# Mutations in a nanobody directed at DNA-3-methyladenine glycosylase

Target, DNA-3-methyladenine glycosylase: MDREELLAQMIATPAIDRDFNDWPEVLANYAECLVALQPRLPPEELERLVRVGADFYRTLARAEQYRHMSVWDEQQP

Starting nanobody (residues numbered sequentially along the chain): QVQLQESGGGLVQAGGSLRLSCAASGYTEVIYEMGWYRQAPGKEREFVAAINNLGYTNYADSVKGRFTISRDNAKNTVYLQMNSLKPEDTAVYYCAARVISLRGKVYWGQGTQVTVSS

Predicted structure:
């Protein structure tokens, strides 16, 4: 299975209906998956996957900041 | 469990300043954001300010330019510097901590009273 096939599978997989405020739960669930896989992963592969988690965290935290600076709030009297 | 302890509240004249502190302890969960809410008598609790682990800050419009949130990572403590205080800032100020957990959870302190007299 290549990257594009895996991405298509992720998009097609049914998921819990979440809103944006649930992003910490999503990140925590990703960390739980890594805990379960850790005994079977070489240390360098675990570190790659932790870096993916760090990228998710920074992206989601930045998106949360952007929502607080909404254009509507800036334009209101 | 996360435990939050506020301090620094009190009585101050309009135009004065106060600095609130909130120390976090006893935690087994990862705190990623800490902040302040306030509740005046007969009103709903409202957001005041927050700071996350990346240093991003957010402020309610009513306090922008007057209040500054900061943190001391070594002490796991956040501060709210409140300048140019007005009578309408009178409220109980609550510290809040948001954690990374499977259940999405916010912890609250017991609150500290801030009273601004004219």
């Amino acid at each position: 299975m290549d990257r594009e096939e895996l991405l298509a599978q992720m998009i097609a997989t049914p998921a819990i209906d979440r809103d944006f405020n649930d992003w910490p739960e999503v990140l925590a669930n990703y960390a739980e998956c890594l805990v379960a896989l850790q005994p079977r992963l070489p240390p360098e592969e675990l570190e790659r996957l932790v870096r993916v988690g760090a990228d998710f965290y920074r992206t989601l935290a930045r998106a949360e900041q952007y929502r607080h600076m909404s254009v509507w709030d800036e334009q209101q009297p | 469990q996360v435990q939050l302890q506020e301090s620094g509240g009190g009585l101050v004249q309009a135009g004065g300043s106060l600095r609130l502190s909130c120390a976090a302890s006893g935690y087994t969960e990862v705190i990623y954001e800490m902040g302040w809410y306030r509740q005046a008598p007969g009103k709903e609790r409202e957001f005041v300010a927050a700071i996350n682990n990346l240093g991003y800050t957010n402020y309610a419009d009513s306090v922008k330019g007057r209040f500054t949130i900061s943190r001391d990572n070594a002490k796991n403590t956040v501060y709210l510097q409140m300048n140019s205080l007005k009578p309408e800032d009178t409220a109980v100020y609550y510290c809040a901590a948001r954690v990374i957990s499977l259940r999405g959870k916010v912890y609250w302190g017991q609150g500290t009273q801030v009273t601004v007299s004219s």

All structures and binding outcomes described here were predicted computationally, not measured.

## Leu54→Val

With Leu54→Val in CDR2, the predicted interaction was undermined. Leucine had rested against the target's Tyr57 and Arg58. Valine is shorter and may not have reached them, although the mutant could not be placed reliably enough to tell. The starting sequence remained the working design.

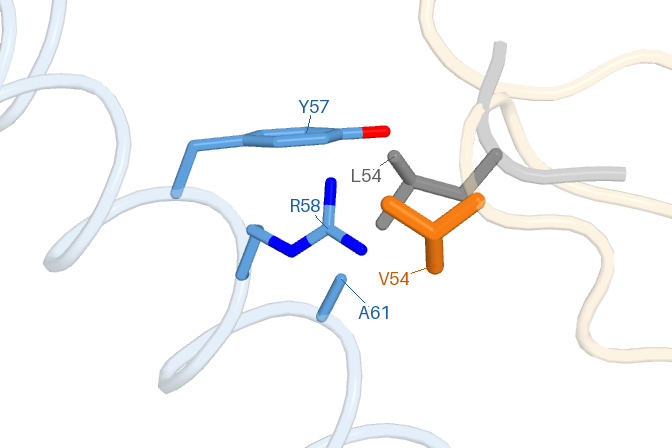
Leu54→Val beside target Tyr57, Arg58 and Ala61, with the old side chain in gray, the new one in orange and target residues in blue. Here and below, any dashes link polar atoms that lie close in one sampled model; some don't hold up in repeat predictions, and the text doesn't count them.

## Glu33→Arg and Gly104→Ser

For Glu33→Arg in CDR1 with Gly104→Ser in CDR3, the prediction was much better binding. Glu33 had placed a negative charge near the target's Glu64, whereas arginine only grazed Glu64, Gln65 and His68. Ser104 kept glycine's backbone hydrogen bond to target Glu25 and added side-chain bonds to Asp22 and Glu25. The nanobody's Tyr32 also gained a hydrogen bond to target Glu64, and its Arg98 to the backbone of Asn21.

Relief of repulsion and a hydroxyl among acidic groups could both have helped, but their shares could not be separated. This mutant became the working design.

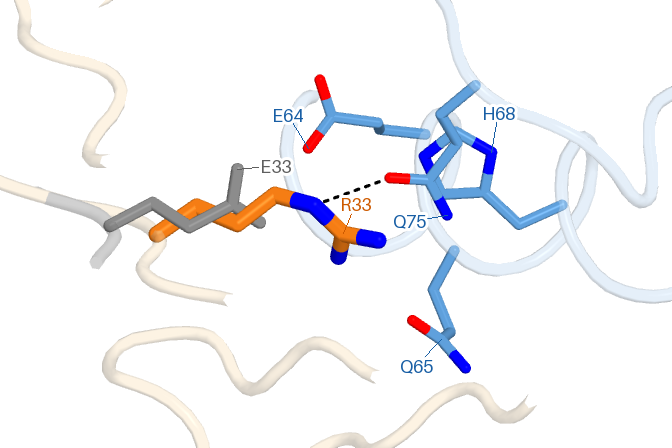
Glu33→Arg with target Glu64, Gln65, His68 and Gln75.

## Tyr56→Ser

When Tyr56→Ser was introduced into CDR2, predicted binding was essentially unchanged. Tyrosine had lain against the target's Arg62 and Gln65, and serine touched only Gln65, suggesting that the ring contributed little. Tyr56 was retained.

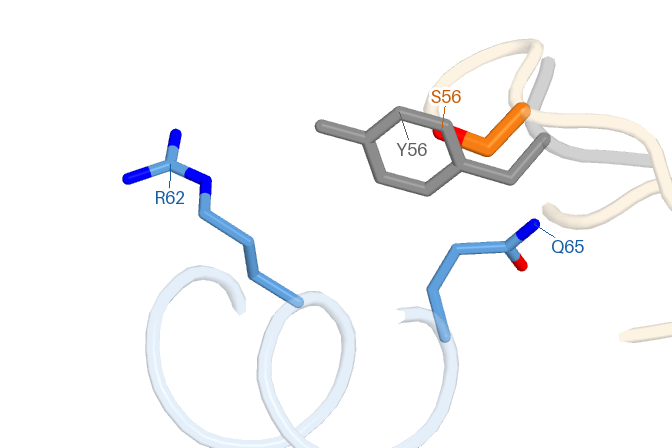
Tyr56→Ser with target Arg62 and Gln65.

## Ile100→Arg

Ile100→Arg in CDR3 gave a far worse predicted binder. Isoleucine had nestled against the target's Trp23, Pro24, Leu27 and Ala28. No dependable pose emerged for the mutant, but a long, charged side chain was probably ill suited to this hydrophobic patch. The mutation was discarded.

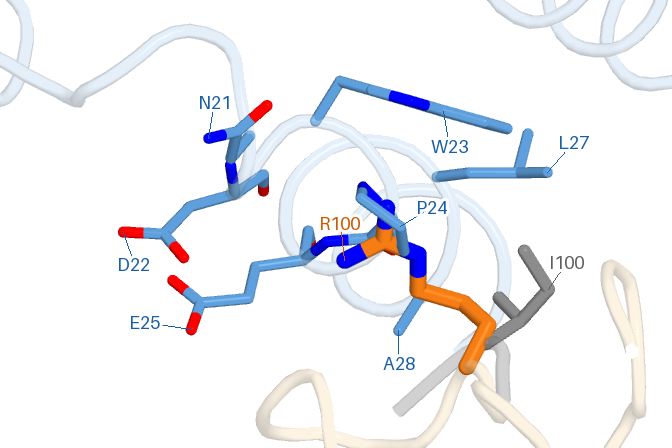
Ile100→Arg, laid onto the earlier design's pose, with target residues including Trp23, Pro24, Leu27 and Ala28.

## Tyr32→Ile and Ser104→Ile

On making Tyr32→Ile in CDR1 and Ser104→Ile in CDR3, predicted binding went down. Ile32 still met the target's Trp23, Pro24 and Tyr57, but lost tyrosine's contact and hydrogen bond with Glu64. Ile104 made no lasting contact where serine had bonded to target Asp22 and Glu25. The nanobody's Ile100 and Leu102 also lost some packing, although its Arg33 gained a hydrogen bond to the backbone of target Gln76.

Both mutations removed a hydroxyl from an acidic partner, so either could have been responsible. Neither was kept.

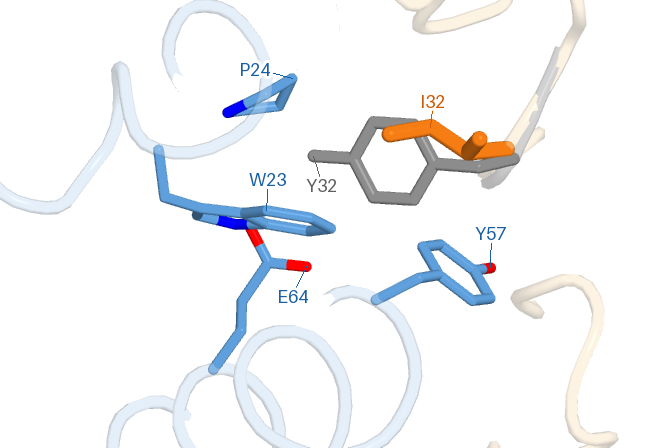
Tyr32→Ile with target Trp23, Pro24, Tyr57 and Glu64.

## Ile100→Tyr and Leu102→Asn

The CDR3 pair Ile100→Tyr and Leu102→Asn severely undermined the modelled interaction. Ile100 had covered the target's hydrophobic patch, and Leu102 had continued along the helix over Ala28, Asn29 and Glu32. The mutant's placement was uncertain, so excess bulk at 100 and lost nonpolar surface at 102 remained only possible explanations. The working design stood.

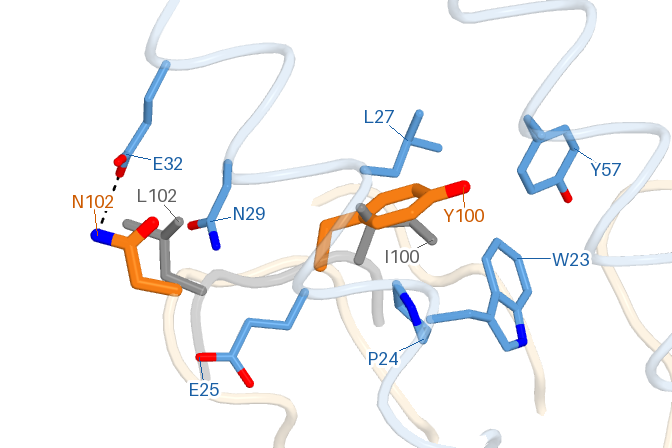
Ile100→Tyr and Leu102→Asn with target residues including Trp23, Pro24, Leu27, Asn29 and Glu32.

## Arg98→Thr and Ser104→Lys

For Arg98→Thr with Ser104→Lys, both in CDR3, the expectation was worse binding. Arginine had formed a salt bridge with the target's Glu64 and a hydrogen bond to the backbone of Asn21, while the shorter threonine held no stable contact. Lys104 kept only the backbone bond to target Glu25, despite a charge that might have suited this acidic site. The nanobody's Ile100 traded target Trp23 and Leu27 for Tyr57. The lost polar bonds probably mattered, though neither mutation could be singled out, and both were dropped.

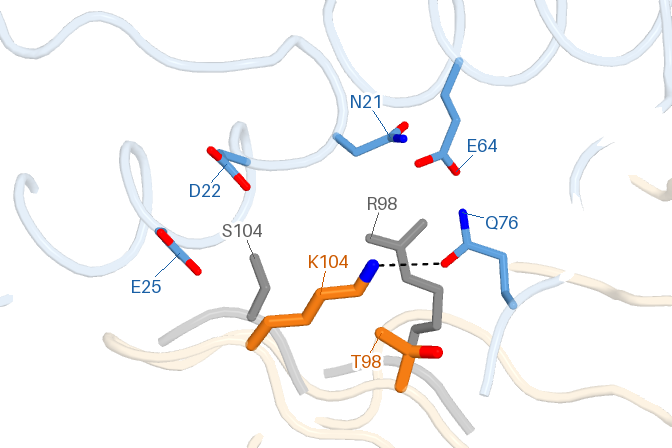
Arg98→Thr and Ser104→Lys with target Asn21, Asp22, Glu25, Glu64 and Gln76.

## Ser101→Lys

When Ser101→Lys was introduced into CDR3, the computed result was a large impairment. Serine had only brushed the target's Pro24, Glu25 and Ala28, and the mutant had no trustworthy pose, so the contacts did not explain the loss. Ser101 stayed.

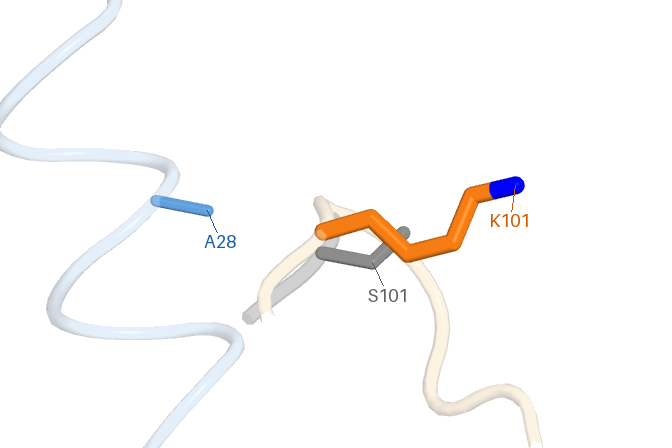
Ser101→Lys with target Ala28.

## Tyr56→Asp

Tyr56→Asp in CDR2 yielded a better predicted binder. Aspartate preserved the contact with the target's Gln65 and replaced tyrosine's packing against Arg62 with a salt bridge. The nanobody's Arg98 also came to rest on target Pro77. Because serine at 56 had made little difference, the gain probably came from the negative charge rather than from removing the ring. This mutant became the working design.

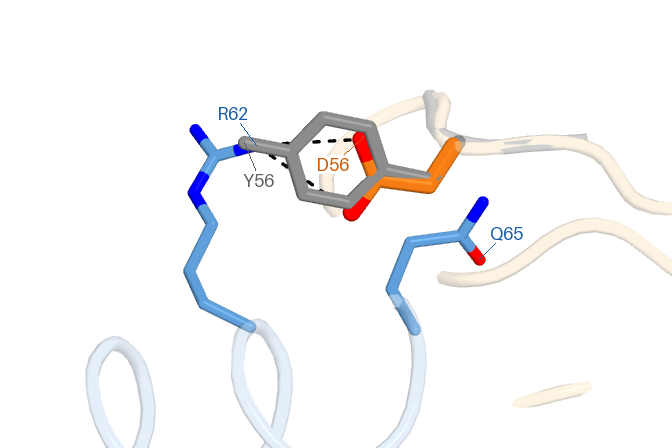
Tyr56→Asp with target Arg62 and Gln65.

## Tyr32→Leu

On making Tyr32→Leu in CDR1, predicted binding fell sharply. Leucine touched only the target's Pro24, giving up Trp23, Tyr57 and the hydrogen bond to Glu64. In CDR3, Ile100 lost target Trp23, and Leu102 lost Ala28 and Asn29. Together with the Ile32 mutant, this suggested that an aliphatic side chain could not replace a hydrogen-bonding ring here. The mutation was rejected.

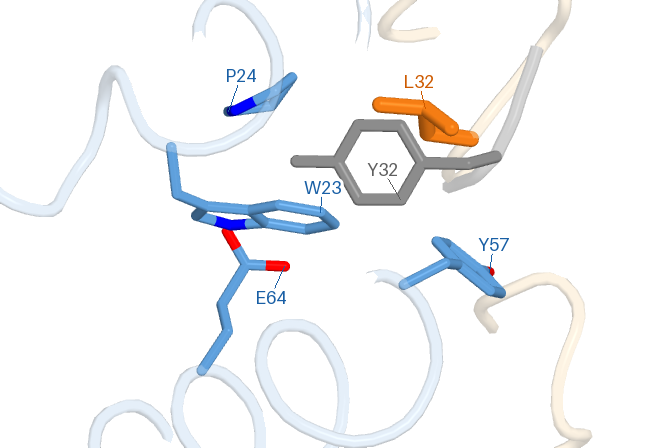
Tyr32→Leu with target Trp23, Pro24, Tyr57 and Glu64.

## Ser101→Lys in the Asp56 background

With Ser101→Lys in the design now carrying Asp56, the predicted interaction was again greatly weakened. Like serine, lysine scarcely touched the target's Pro24, Glu25 and Ala28. The nanobody's Ser104, however, lost its hydrogen bond to target Asp22 while gaining packing on Glu25. Lysine may have disturbed the CDR3 loop, although so small a change hardly accounted for the size of the loss. Serine was again retained.

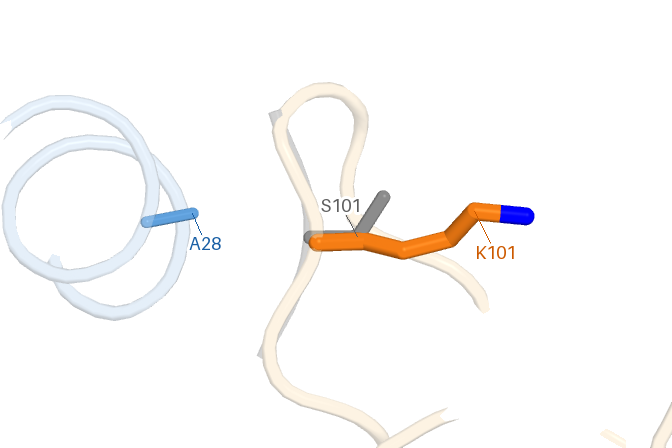
Ser101→Lys with target Ala28.

## Asn52→Met and Leu54→Ser

For the CDR2 pair Asn52→Met and Leu54→Ser, the forecast was much worse binding. Methionine packed against the target's Ala61, which asparagine had only skimmed, but serine lost leucine's hold on Tyr57, Arg58 and Arg62. The nanobody's Asp56 and Asn58 also lost their packing on target Gln65 and His68, respectively. The result agreed with Leu54→Val in suggesting that position 54 needed leucine's reach, although Met52 may have shared the blame. Neither mutation was carried forward.

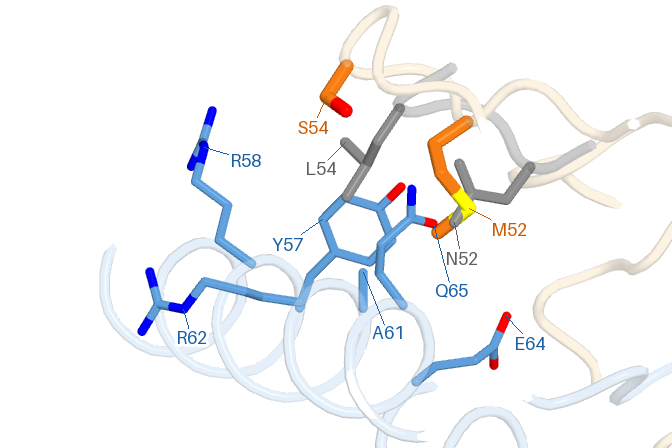
Asn52→Met and Leu54→Ser with target residues including Tyr57, Arg58, Ala61 and Arg62.

## Tyr32→His

When Tyr32→His was introduced into CDR1, predicted binding improved. Histidine no longer packed on the target's Pro24 or Glu64, but it stayed against Trp23 and Tyr57, kept the hydrogen bond to Glu64 and added one to Tyr57. Unlike isoleucine or leucine, it offered a flat ring with polar atoms, which probably suited this partly aromatic, partly acidic site.

The gain came even though the nanobody's Arg98 lost its salt bridge to target Glu64, and Ile100 exchanged target Trp23 for Tyr57. This mutant became the working design.

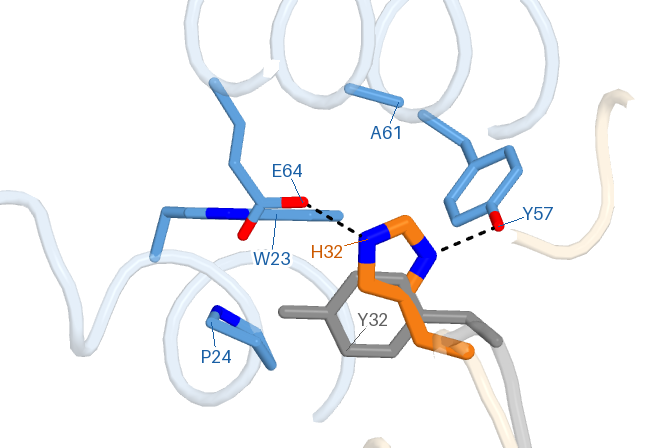
Tyr32→His with target Trp23, Pro24, Tyr57, Ala61 and Glu64.

## Thr57→Gln

Thr57→Gln in CDR2 produced no appreciable change in predicted binding. Both residues bonded to the target's Gln65 through their backbone, which probably explained the tolerance. The nanobody's Asn58 gained a hydrogen bond to target Gln65, while its Arg33 lost one to the backbone of Gln76. Threonine was kept.

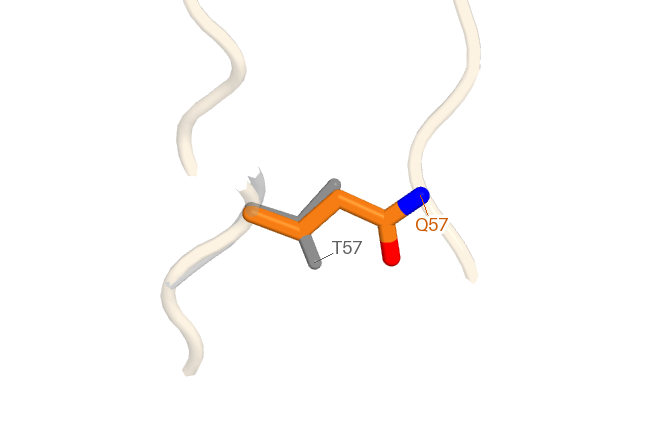
Thr57→Gln, with no target residue near enough to be drawn.

## Thr57→Gln and Ala96→Gly

On combining Thr57→Gln with Ala96→Gly at the base of CDR3, predicted binding stayed about level. The backbone bond to the target's Gln65 persisted, and neither alanine nor glycine at 96 made a sustained contact. The working design was unchanged.

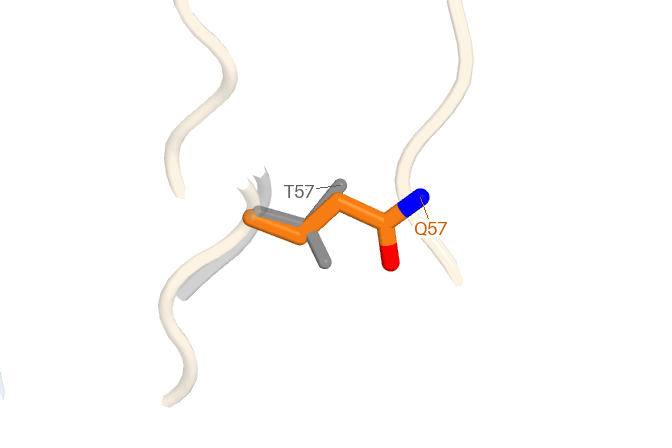
Thr57→Gln, which had no target residue within drawing range.

## Ala96→Gly and Val106→Tyr

With Ala96→Gly and Val106→Tyr in CDR3, the strength of the modelled interaction was largely undisturbed. Gly96 came just within reach of the target's Pro77. Tyr106 kept valine's contact with Pro77 and both packed against and hydrogen-bonded to Gln76. Framework Tyr37 and Phe47 gained contacts with target Gln76 and Glu74, respectively. The nanobody's Asn58 bonded to target Gln65, but its Arg33 lost the bond to the Gln76 backbone. Extra contacts with the target's possibly flexible tail apparently counted for little, and the mutations were not kept.

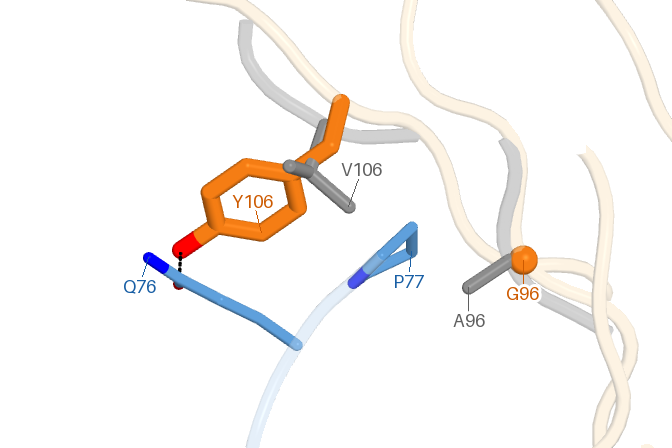
Ala96→Gly and Val106→Tyr with target Gln76 and Pro77.

## The final design

The best design carried Tyr32→His, Glu33→Arg, Tyr56→Asp and Gly104→Ser. It was predicted to bind far better than the starting nanobody, with moderate confidence in the modelled interface.

Final sequence: QVQLQESGGGLVQAGGSLRLSCAASGYTEVIHRMGWYRQAPGKEREFVAAINNLGDTNYADSVKGRFTISRDNAKNTVYLQMNSLKPEDTAVYYCAARVISLRSKVYWGQGTQVTVSS

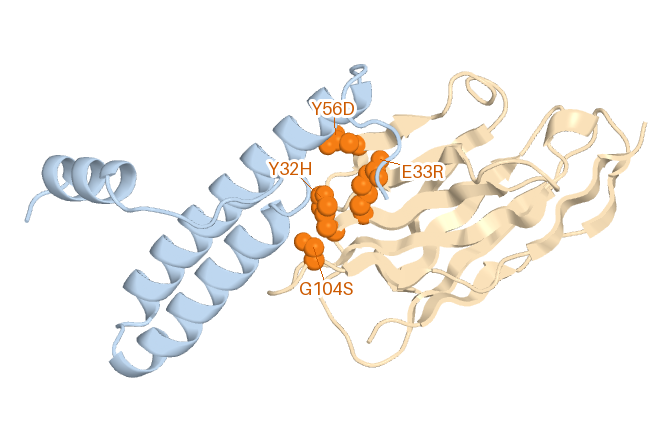
The final complex, with the target in pale blue, the nanobody in pale orange and the side chains that differ from the start as orange spheres.

## What the target asked of a binder

In CDR1, the predictions favored a hydrogen-bonding ring at 32, histidine above tyrosine, facing target Trp23, Tyr57 and Glu64. At 33 they favored arginine over glutamate near target Glu64 and His68, though only in combination with Ser104.

In CDR2, they favored leucine at 54 against target Tyr57 and Arg58, and aspartate at 56 near Arg62, although that salt bridge was not evident in the final model.

In CDR3, they favored the aliphatic Ile100 and Leu102 along the target helix from Pro24 to Asn29, serine at 101, and a small hydroxyl at 104 for target Asp22 and Glu25. Arg98, which bonded to the target backbone, also seemed worth keeping. The evidence for 98, 102 and 104 came only from double mutants.

The predictions argued against aliphatic residues at 32, shorter ones at 54, arginine at 100 and lysine at 101. The changes tried at 57, 96 and 106 brought no clear predicted benefit, even where they added contacts.